# A nanobody against an SDR family oxidoreductase

The starting design was a 122-residue nanobody with no reliably predicted way of sitting on its target, an SDR family NAD(P)-dependent oxidoreductase (possibly just one domain of it). Nothing was measured in a lab: every structure and outcome here was computed.

Target sequence: MTFPVLEGKVAIVTGAPMGMGESTAKLFAEAKAKVVIADFNEEKGCQVAEEIKAAGGEATFVKVDISNSEQVQEMVTFTVETYGKRVATQNMSTVT

Starting nanobody: QVQLQESGGGSVQAGGSLTLSCAASGYTSDDAITGWFRQAPGKENEGVAAITRSDGRTTYADSVKGRFTISRDNAKDTVYLRMNSLKPEDTAIYYCASLGFYSDRGTGFLYWGQGTQVTVSS

Computed backbone of the complex, before any changes:
Amino acid sequence: MTFPVLEGKVAIVTGAPMGMGESTAKLFAEAKAKVVIADFNEEKGCQVAEEIKAAGGEATFVKVDISNSEQVQEMVTFTVETYGKRVATQNMSTVT
Amino acid sequence: QVQLQESGGGSVQAGGSLTLSCAASGYTSDDAITGWFRQAPGKENEGVAAITRSDGRTTYADSVKGRFTISRDNAKDTVYLRMNSLKPEDTAIYYCASLGFYSDRGTGFLYWGQGTQVTVSS
């Protein structure tokens, strides 16, 4: 299942119910999204992120309790700063 | 915040048809993607079909192509999954999910429905 509508987009995927986040994250990565896996299960979340990267996609994991609104807000802020900042910093810092 | 409510699940015999509905409320973005995912007992969940809100482009899992049709009614904020030629292998809990995007950076949150059971007996 591939369509380019997600290219250039960042998808924050939560893992509730368990396993649905994994399959969804993989589909979004196949659609060229940068995927943030947001879950409290660090071992599983990191494994999914590594599987996506091994398949040529872009993914990262953020440990978060999705029932905690402060953690969710911090995760959103981090995601926007990370992907926006990385893209802008990479473009600026690679002027060599 | 977006809330999703699935409906239309039930029991049918193999070869039958069902139509699932996913009603959304609280949408704040026109650039959304809504899809159906399913989880059968003892299996990982899988994506079934998805449709874009803005221009109606669709995608399907290979296992359902030619049998399932996803469609939308933006006036009602509702996405439909028409399931024809159902097989026992289609038995699962079907979840609606919607990914809405922030307009300035294309960052989106995924929202999930509660799930609706589809049972296909031989």
């Amino acid at each position: 299942m591939t369509f380019p509508v997600l290219e250039g987009k960042v998808a924050i995927v939560t893992g509730a119910p368990m396993g649905m986040g994994e399959s969804t994250a993989k589909l979004f990565a196949e659609a060229k999204a940068k995927v943030v896996i947001a879950d409290f299960n660090e071992e599983k979340g990191c494994q999914v992120a590594e599987e996506i990267k091994a398949a040529g996609g872009e993914a990262t994991f953020v440990k978060v309790d999705i029932s905690n609104s402060e953690q969710v807000q911090e995760m959103v802020t981090f995601t926007v700063e990370t992907y926006g900042k990385r893209v802008a910093t990479q473009n600026m810092s690679t002027v060599t | 915040q977006v809330q999703l409510q699935e409906s239309g699940g039930g029991s049918v015999q193999a070869g039958g048809s069902l139509t699932l509905s996913c009603a959304a409320s609280g949408y704040t973005s026109d650039d959304a993607i809504t899809g159906w995912f399913r989880q059968a007992p003892g299996k990982e969940n899988e994506g079934v079909a998805a449709i874009t809100r803005s221009d109606g482009r669709t995608t399907y899992a290979d296992s359902v192509k030619g049998r399932f049709t996803i469609s939308r009614d933006n006036a009602k904020d509702t996405v439909y999954l028409r399931m024809n030629s159902l097989k026992p292998e289609d038995t699962a809990i079907y979840y609606c999910a919607s990914l809405g995007f922030y307009s300035d950076r294309g960052t989106g949150f995924l929202y999930w429905g509660q799930g609706t059971q589809v049972t296909v007996s031989s």

Numbering runs sequentially along each chain and follows no antibody scheme. Every swap was made in the nanobody, and each candidate was built on and compared with the reference, the best design up to that point.

## The CDR2 and CDR3 loops

As I read the prediction, R57F/F109S was a loss for binding. The pair put an aromatic ring into CDR2 and took one out of CDR3. Neither design settled into a trustworthy pose, so contacts could not explain the difference. The starting design remained the reference.

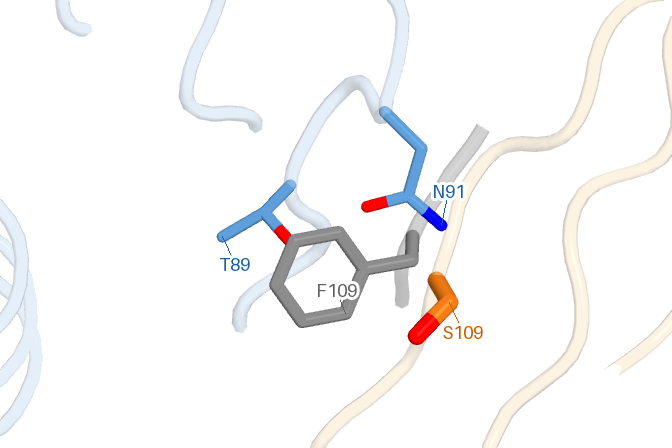
F109S near target T89 and N91, with the old binder laid onto the new pose; in close-ups the old side chain is gray, the new one orange and the target blue. Only one of the repeated predictions is pictured each time, with dashes for its possible hydrogen bonds; a bond that most other predictions lack is treated as absent in the text.

Versus the reference, the G106D/T107V candidate was predicted to be the stronger binder. A defined pose appeared, with these CDR3 residues along the target's strand from K9 to T14. D106 formed a salt bridge with target K9 and paired backbones with target V10, while V107 packed against target V10, I12, T79 and V80.

An acid beside a lysine and a nonpolar branch in a largely hydrophobic patch both made chemical sense, though this candidate could not divide the credit. Both swaps were kept.

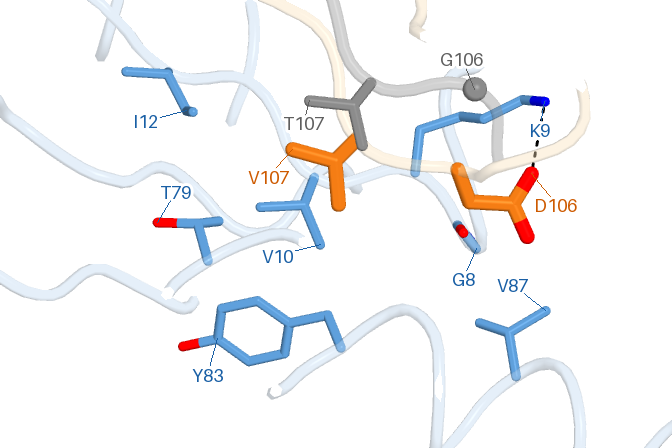
G106D and T107V among target K9, V10, I12, T79 and V87.

Next came F109Y, and predicted binding rose. Tyrosine covered the same target residues as phenylalanine: I12 and T14 on the strand, V72 and V76 on a helix. Its own contacts therefore did not explain the gain.

Elsewhere, binder A50 reached target P4, and binder D106 traded its salt bridge for a hydrogen bond to the backbone of target K85. Binder L110 lost touch with target T24. Y109 joined the reference.

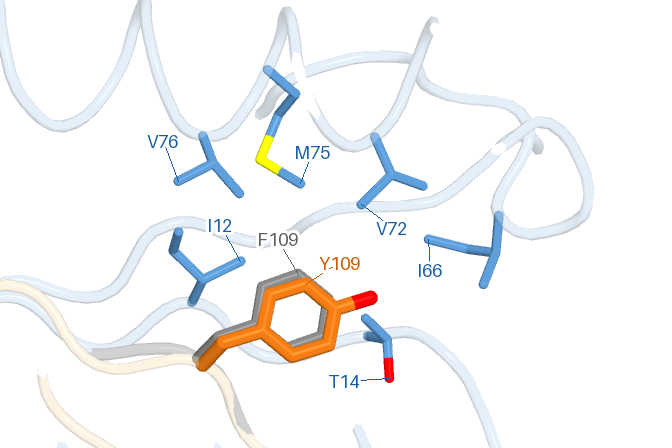
F109Y beside target I12, T14, V72 and V76.

## CDR3 at the target's strand and loops

The expected effect of D106F was weaker binding. Aspartate had rested against target K9, G84 and K85 and hydrogen-bonded to the K85 backbone. Phenylalanine kept the backbone pairing with target V10 but otherwise touched only target V87.

Binder D31 picked up a salt bridge to target K9, evidently without making up the loss. A large nonpolar ring seemed ill suited to this lysine-flanked spot, and D106 stayed.

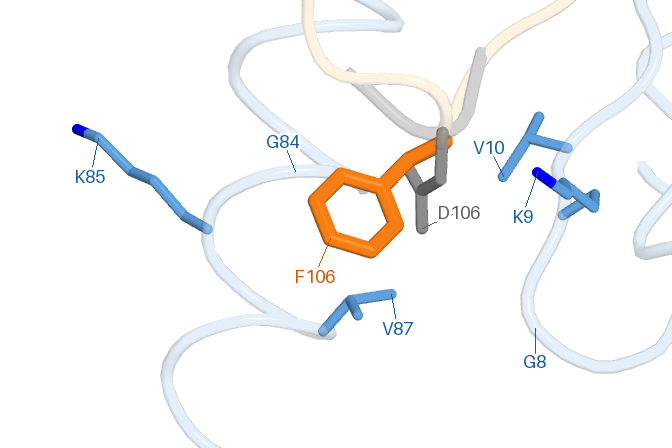
D106F with target K9, V10, G84, K85 and V87.

With L99Y, predicted binding suffered badly. The leucine, near the start of CDR3, had nestled against target A11 and F28, and with tyrosine there was no dependable pose. The site may have lacked room for a rigid ring with a polar tip. L99 was retained.

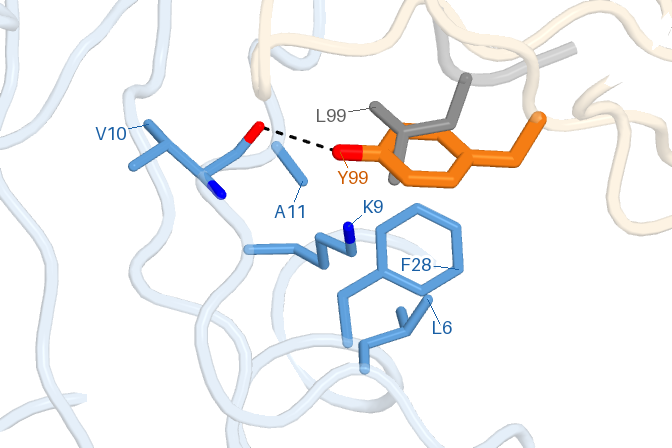
L99Y near target L6, A11 and F28.

After R105V, modelled binding improved. The arginine had leaned on target V80 and R86, bringing two positive charges close together. Valine kept the hydrophobic contact with V80 and carried no charge, so relief of repulsion was a plausible explanation. V105 was carried forward, although binder Q39 lost its contact with target M20.

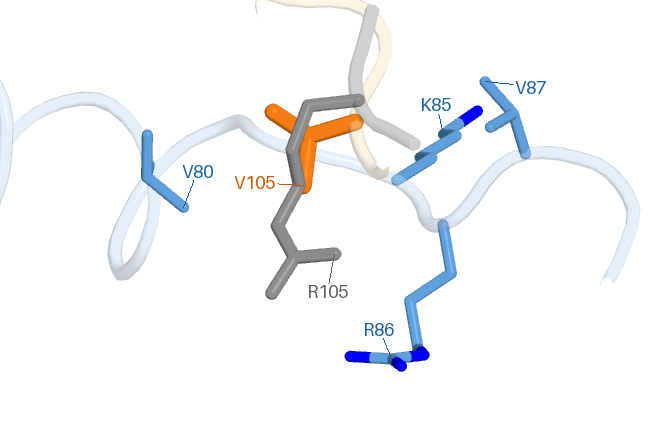
R105V beside target V80, K85, R86 and V87.

By my reading of the prediction, D106H/L110Y was a heavy loss for binding. Binder D106 had paired backbones with target V10 and K85, while binder L110 had paired with target I12 and packed on target V13 and F28. With rings at both positions, the nanobody could no longer be placed reliably. Either swap could have been responsible, and neither was kept.

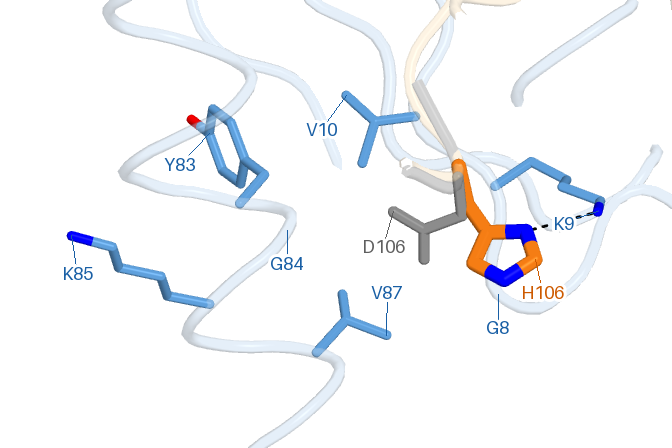
D106H near target K9, V10, G84 and K85.

Against the reference, the L110S candidate was predicted to be a much weaker binder. Serine preserved the backbone pairing with target I12, added a hydrogen bond to that backbone and still touched target V13. However, it could not reach target F28, and binder I33 and A50 both slipped off target P4.

The extra hydrogen bond was apparently a poor exchange for leucine's hydrophobic bulk. L110 stayed.

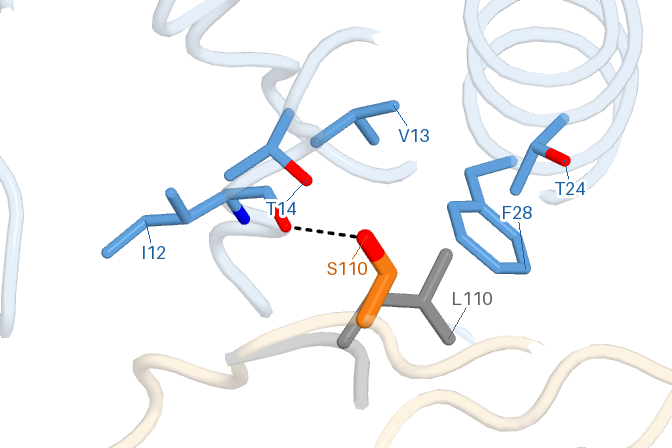
L110S with target I12, V13, T24 and F28.

## CDR1 and the base of CDR3

T28I/G100E was tried next, and computed binding went up. Neither position, in CDR1 and CDR3 respectively, held a steady contact with the target before or after.

The contacts changed in the nanobody's framework: F37 gained packing on target M20, Y95 and W112 gained packing on target P17, and N45 lost a hydrogen bond to the target M20 backbone. An indirect effect on loop shape was possible, but the cause remained unclear. Both swaps entered the reference.

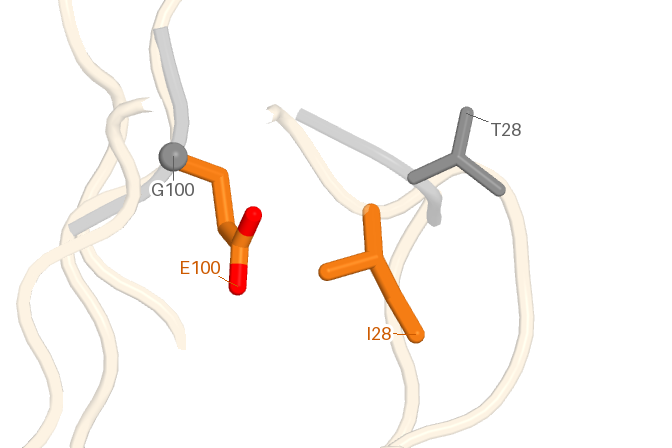
T28I and G100E, with no target residue close enough to be drawn.

The likely effect of I33V/L99P, as modelled, was far weaker binding. I33 in CDR1 had covered target F3 and P4, and binder L99 had lain against target L6, A11 and F28. The candidate had no convincing pose.

Valine shortened one hydrophobic contact, while proline constrained the CDR3 backbone and removed a hydrogen-bond donor. The two effects could not be separated, and the reference was unchanged.

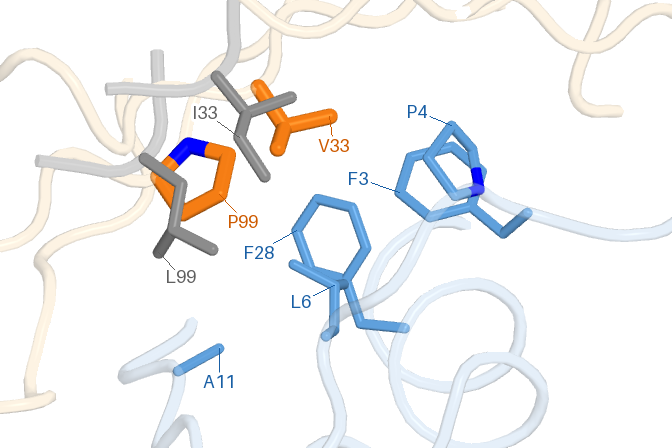
I33V and L99P near target F3, P4, L6, A11 and F28.

## The middle of CDR3

In the case of D106L/V107I, predicted binding suffered severely. In the current reference, D106 again had its salt bridge to target K9. Leucine lost that and the backbone pairing with target K85, keeping only the pairing with target V10.

Isoleucine at 107 still touched target I12 and V80 but exchanged target V10 for T79, and binder V105 came off target V80. Lost charge pairing and added bulk may both have mattered. The pair was dropped.

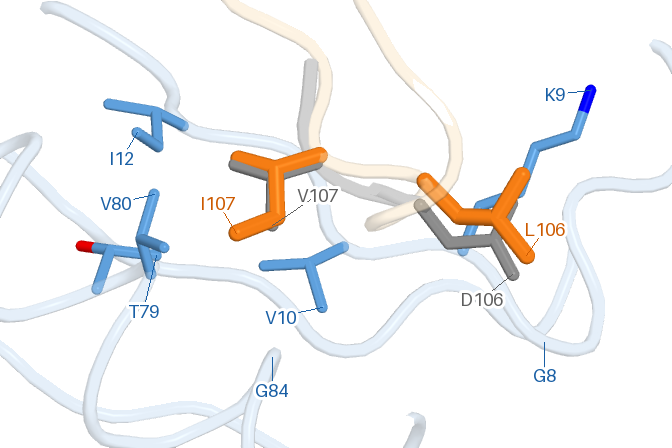
D106L and V107I among target K9, V10, I12, T79 and V80.

Modelled binding after G108K deteriorated sharply. Glycine had hydrogen-bonded through its backbone to target V10 and I12, as in a β-sheet. Lysine kept those bonds and added contact with target A11, but binder L99 lost A11 and binder F101 lost target K9.

The long, charged side chain probably intruded on space its neighbours had been using. G108 remained.

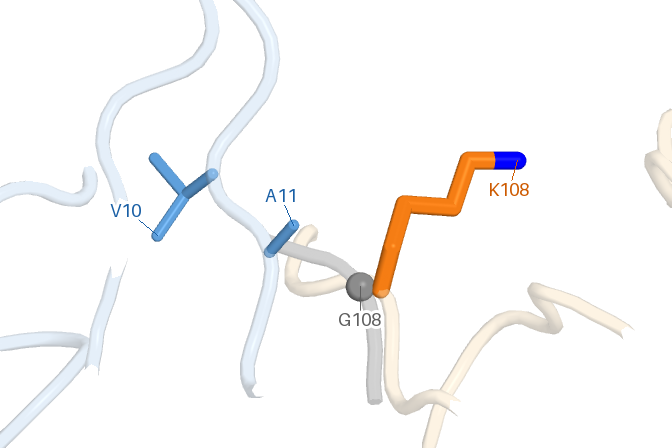
G108K beside target V10 and A11.

Y109S, as I read the prediction, was a loss for binding. Tyrosine had spanned target I12, T14, V72 and V76, whereas serine only grazed I12. Contacts around the target's N-terminus also shifted.

Both residues carry a hydroxyl, and phenylalanine had made the same contacts as tyrosine, so the ring was probably what filled this site. Y109 was retained.

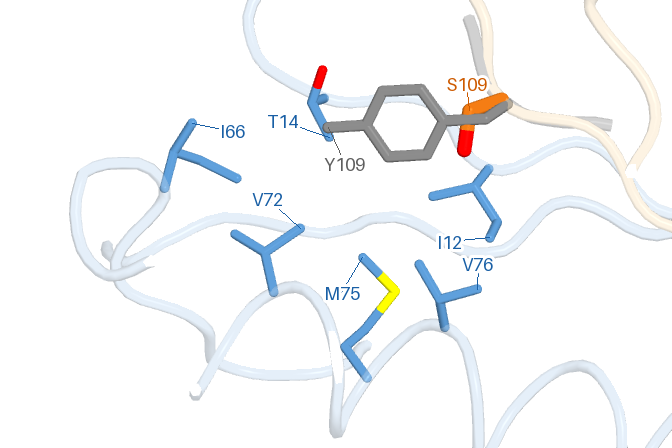
Y109S with target I12, T14, V72 and V76.

Compared with the reference, the D106G candidate was predicted to be the weaker binder. Glycine kept the backbone pairing with target V10 but lost the packing and salt bridge with target K9 and the pairing with target K85.

Because this swap restored the starting residue on its own, it showed that aspartate contributed in its own right. Together with D106F, it suggested that the site favored a compact acidic side chain. D106 stayed.

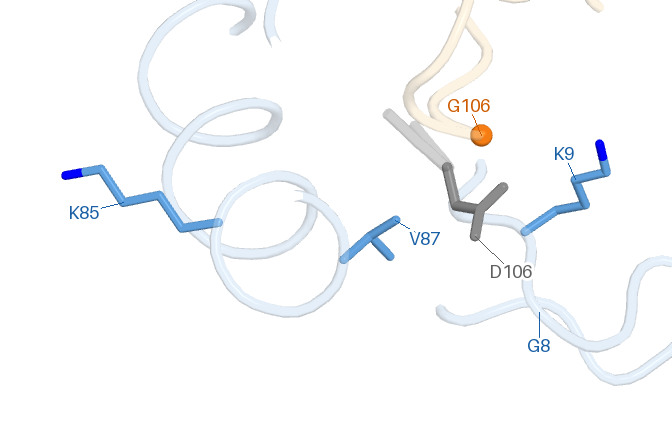
D106G near target G8, K9, K85 and V87.

## The flanks of the CDR3 strand

D104K/L110K was tried, and predicted binding fell steeply. Binder D104 had paired backbones with target V87. Binder L110 by now packed on target V13, T24 and F28, with backbone hydrogen bonds to target I12 and T14. No reliable pose survived.

One lysine may have been repelled by target K85 and R86, and the other put a charge where hydrophobic packing had been. Blame could not be assigned, and both were discarded.

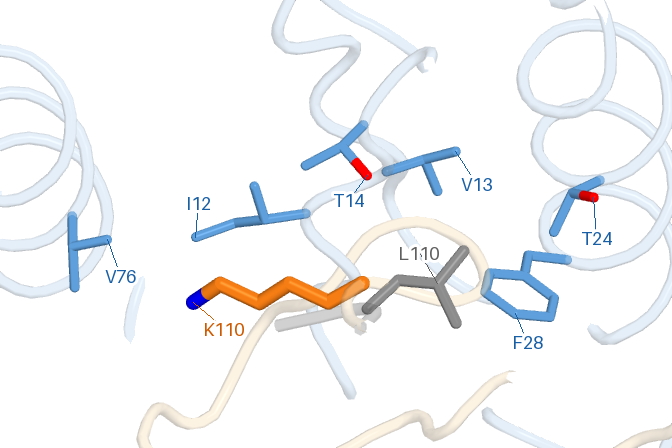
L110K near target I12, V13, T24 and F28, with the candidate laid onto the earlier design's pose.

The expected effect of R57Y/V107L was much weaker binding. In CDR2, tyrosine packed against target P4, which arginine had only brushed. Leucine at 107 kept target V10 and I12 but moved from target V80 to T79. Binder Y102 and Y109 both lost target V76, and binder V105 lost target V80.

This retreat from the helix suggested that leucine fitted less well than valine, although neither enlargement at 107 was tested alone. The reference stood.

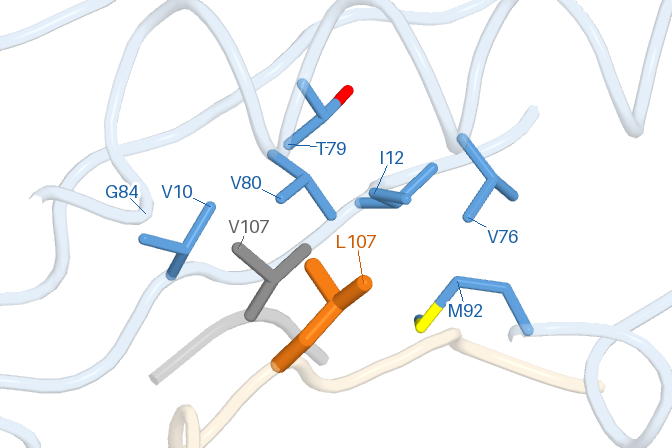
V107L among target V10, I12, V76, T79 and V80.

As for D104E/L110R, predicted binding suffered greatly. The candidate had no dependable pose, leaving no clear counterpart to binder D104's pairing with target V87 or binder L110's packing on target V13, T24 and F28.

Glutamate preserved the charge at 104, which made arginine in the hydrophobic site the likelier culprit, though that was not isolated. Neither swap was kept.

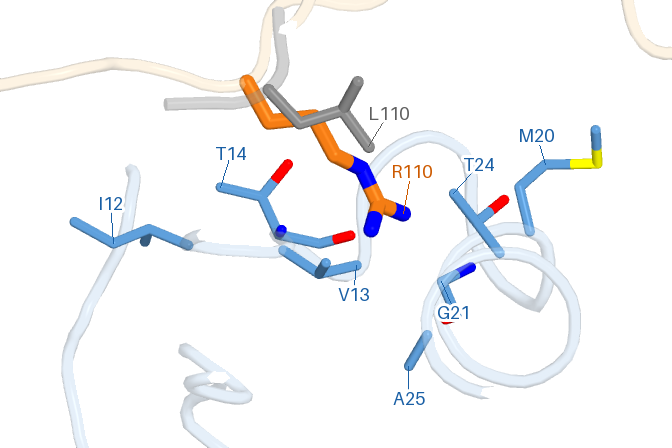
L110R near target V13, T14, M20 and T24, with the candidate laid onto the earlier design's pose.

After L99M/L110S, computed binding deteriorated markedly. Methionine held target A11 and F28 but lost target L6. Serine kept the backbone bonds to target I12 and T14 and added another hydrogen bond to T14, yet gave up packing on target V13, T24 and F28. Binder I33 also left target F3 and P4.

L110S alone had already been very costly in an earlier reference, so little could be concluded about methionine. Both leucines stayed.

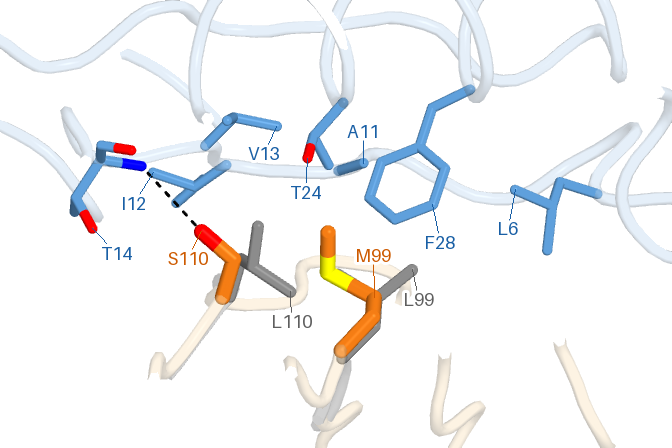
L99M and L110S with target L6, A11, V13, T24 and F28.

## The whole interface

The best design carried T28I/G100E/R105V/G106D/T107V/F109Y. It had a confidently modelled interface and was predicted to bind far better than the start.

Final nanobody: QVQLQESGGGSVQAGGSLTLSCAASGYISDDAITGWFRQAPGKENEGVAAITRSDGRTTYADSVKGRFTISRDNAKDTVYLRMNSLKPEDTAIYYCASLEFYSDVDVGYLYWGQGTQVTVSS

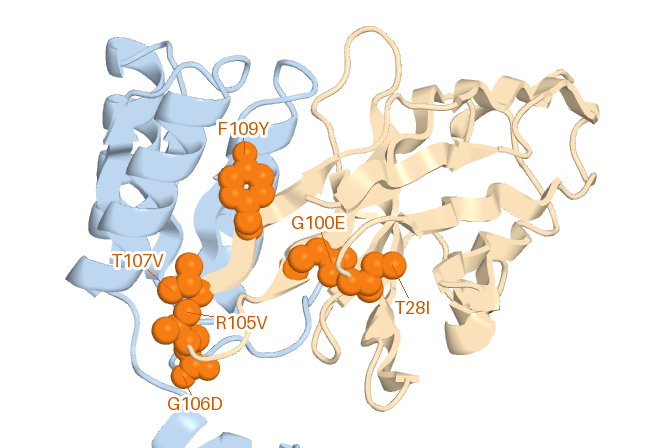
The final complex, with the target pale blue, the binder pale orange and the side chains that differ from the start as orange spheres.

The predictions favored a CDR3 lying along the target's strand, with binder residues 106, 108 and 110 pairing backbones with target V10 and I12. Those bonds survived in several much poorer candidates, so the side chains mattered too.

Along that stretch, the preferred residues were an uncharged valine at 105 near target R86, aspartate at 106 between target K9 and K85, valine at 107 against target V80, and glycine at 108. Position 109 favored an aromatic ring over target I12, V72 and V76, with tyrosine ahead of phenylalanine. Leucines at 99 and 110 shared target F28.

Around this core, binder I33, A50, T52 and T59 held the target's N-terminal loop, and framework F37, N45, Y95 and W112 covered the target from A16 to L27. None of these was tested alone.

The predictions argued against a positive charge beside target R86, losing the acid at 106, lysine at 108, a ring at 99, and serine at 109 or 110. Less conclusively, because the swaps came in pairs, they also disfavored larger side chains at 107 and charged or aromatic ones at 110.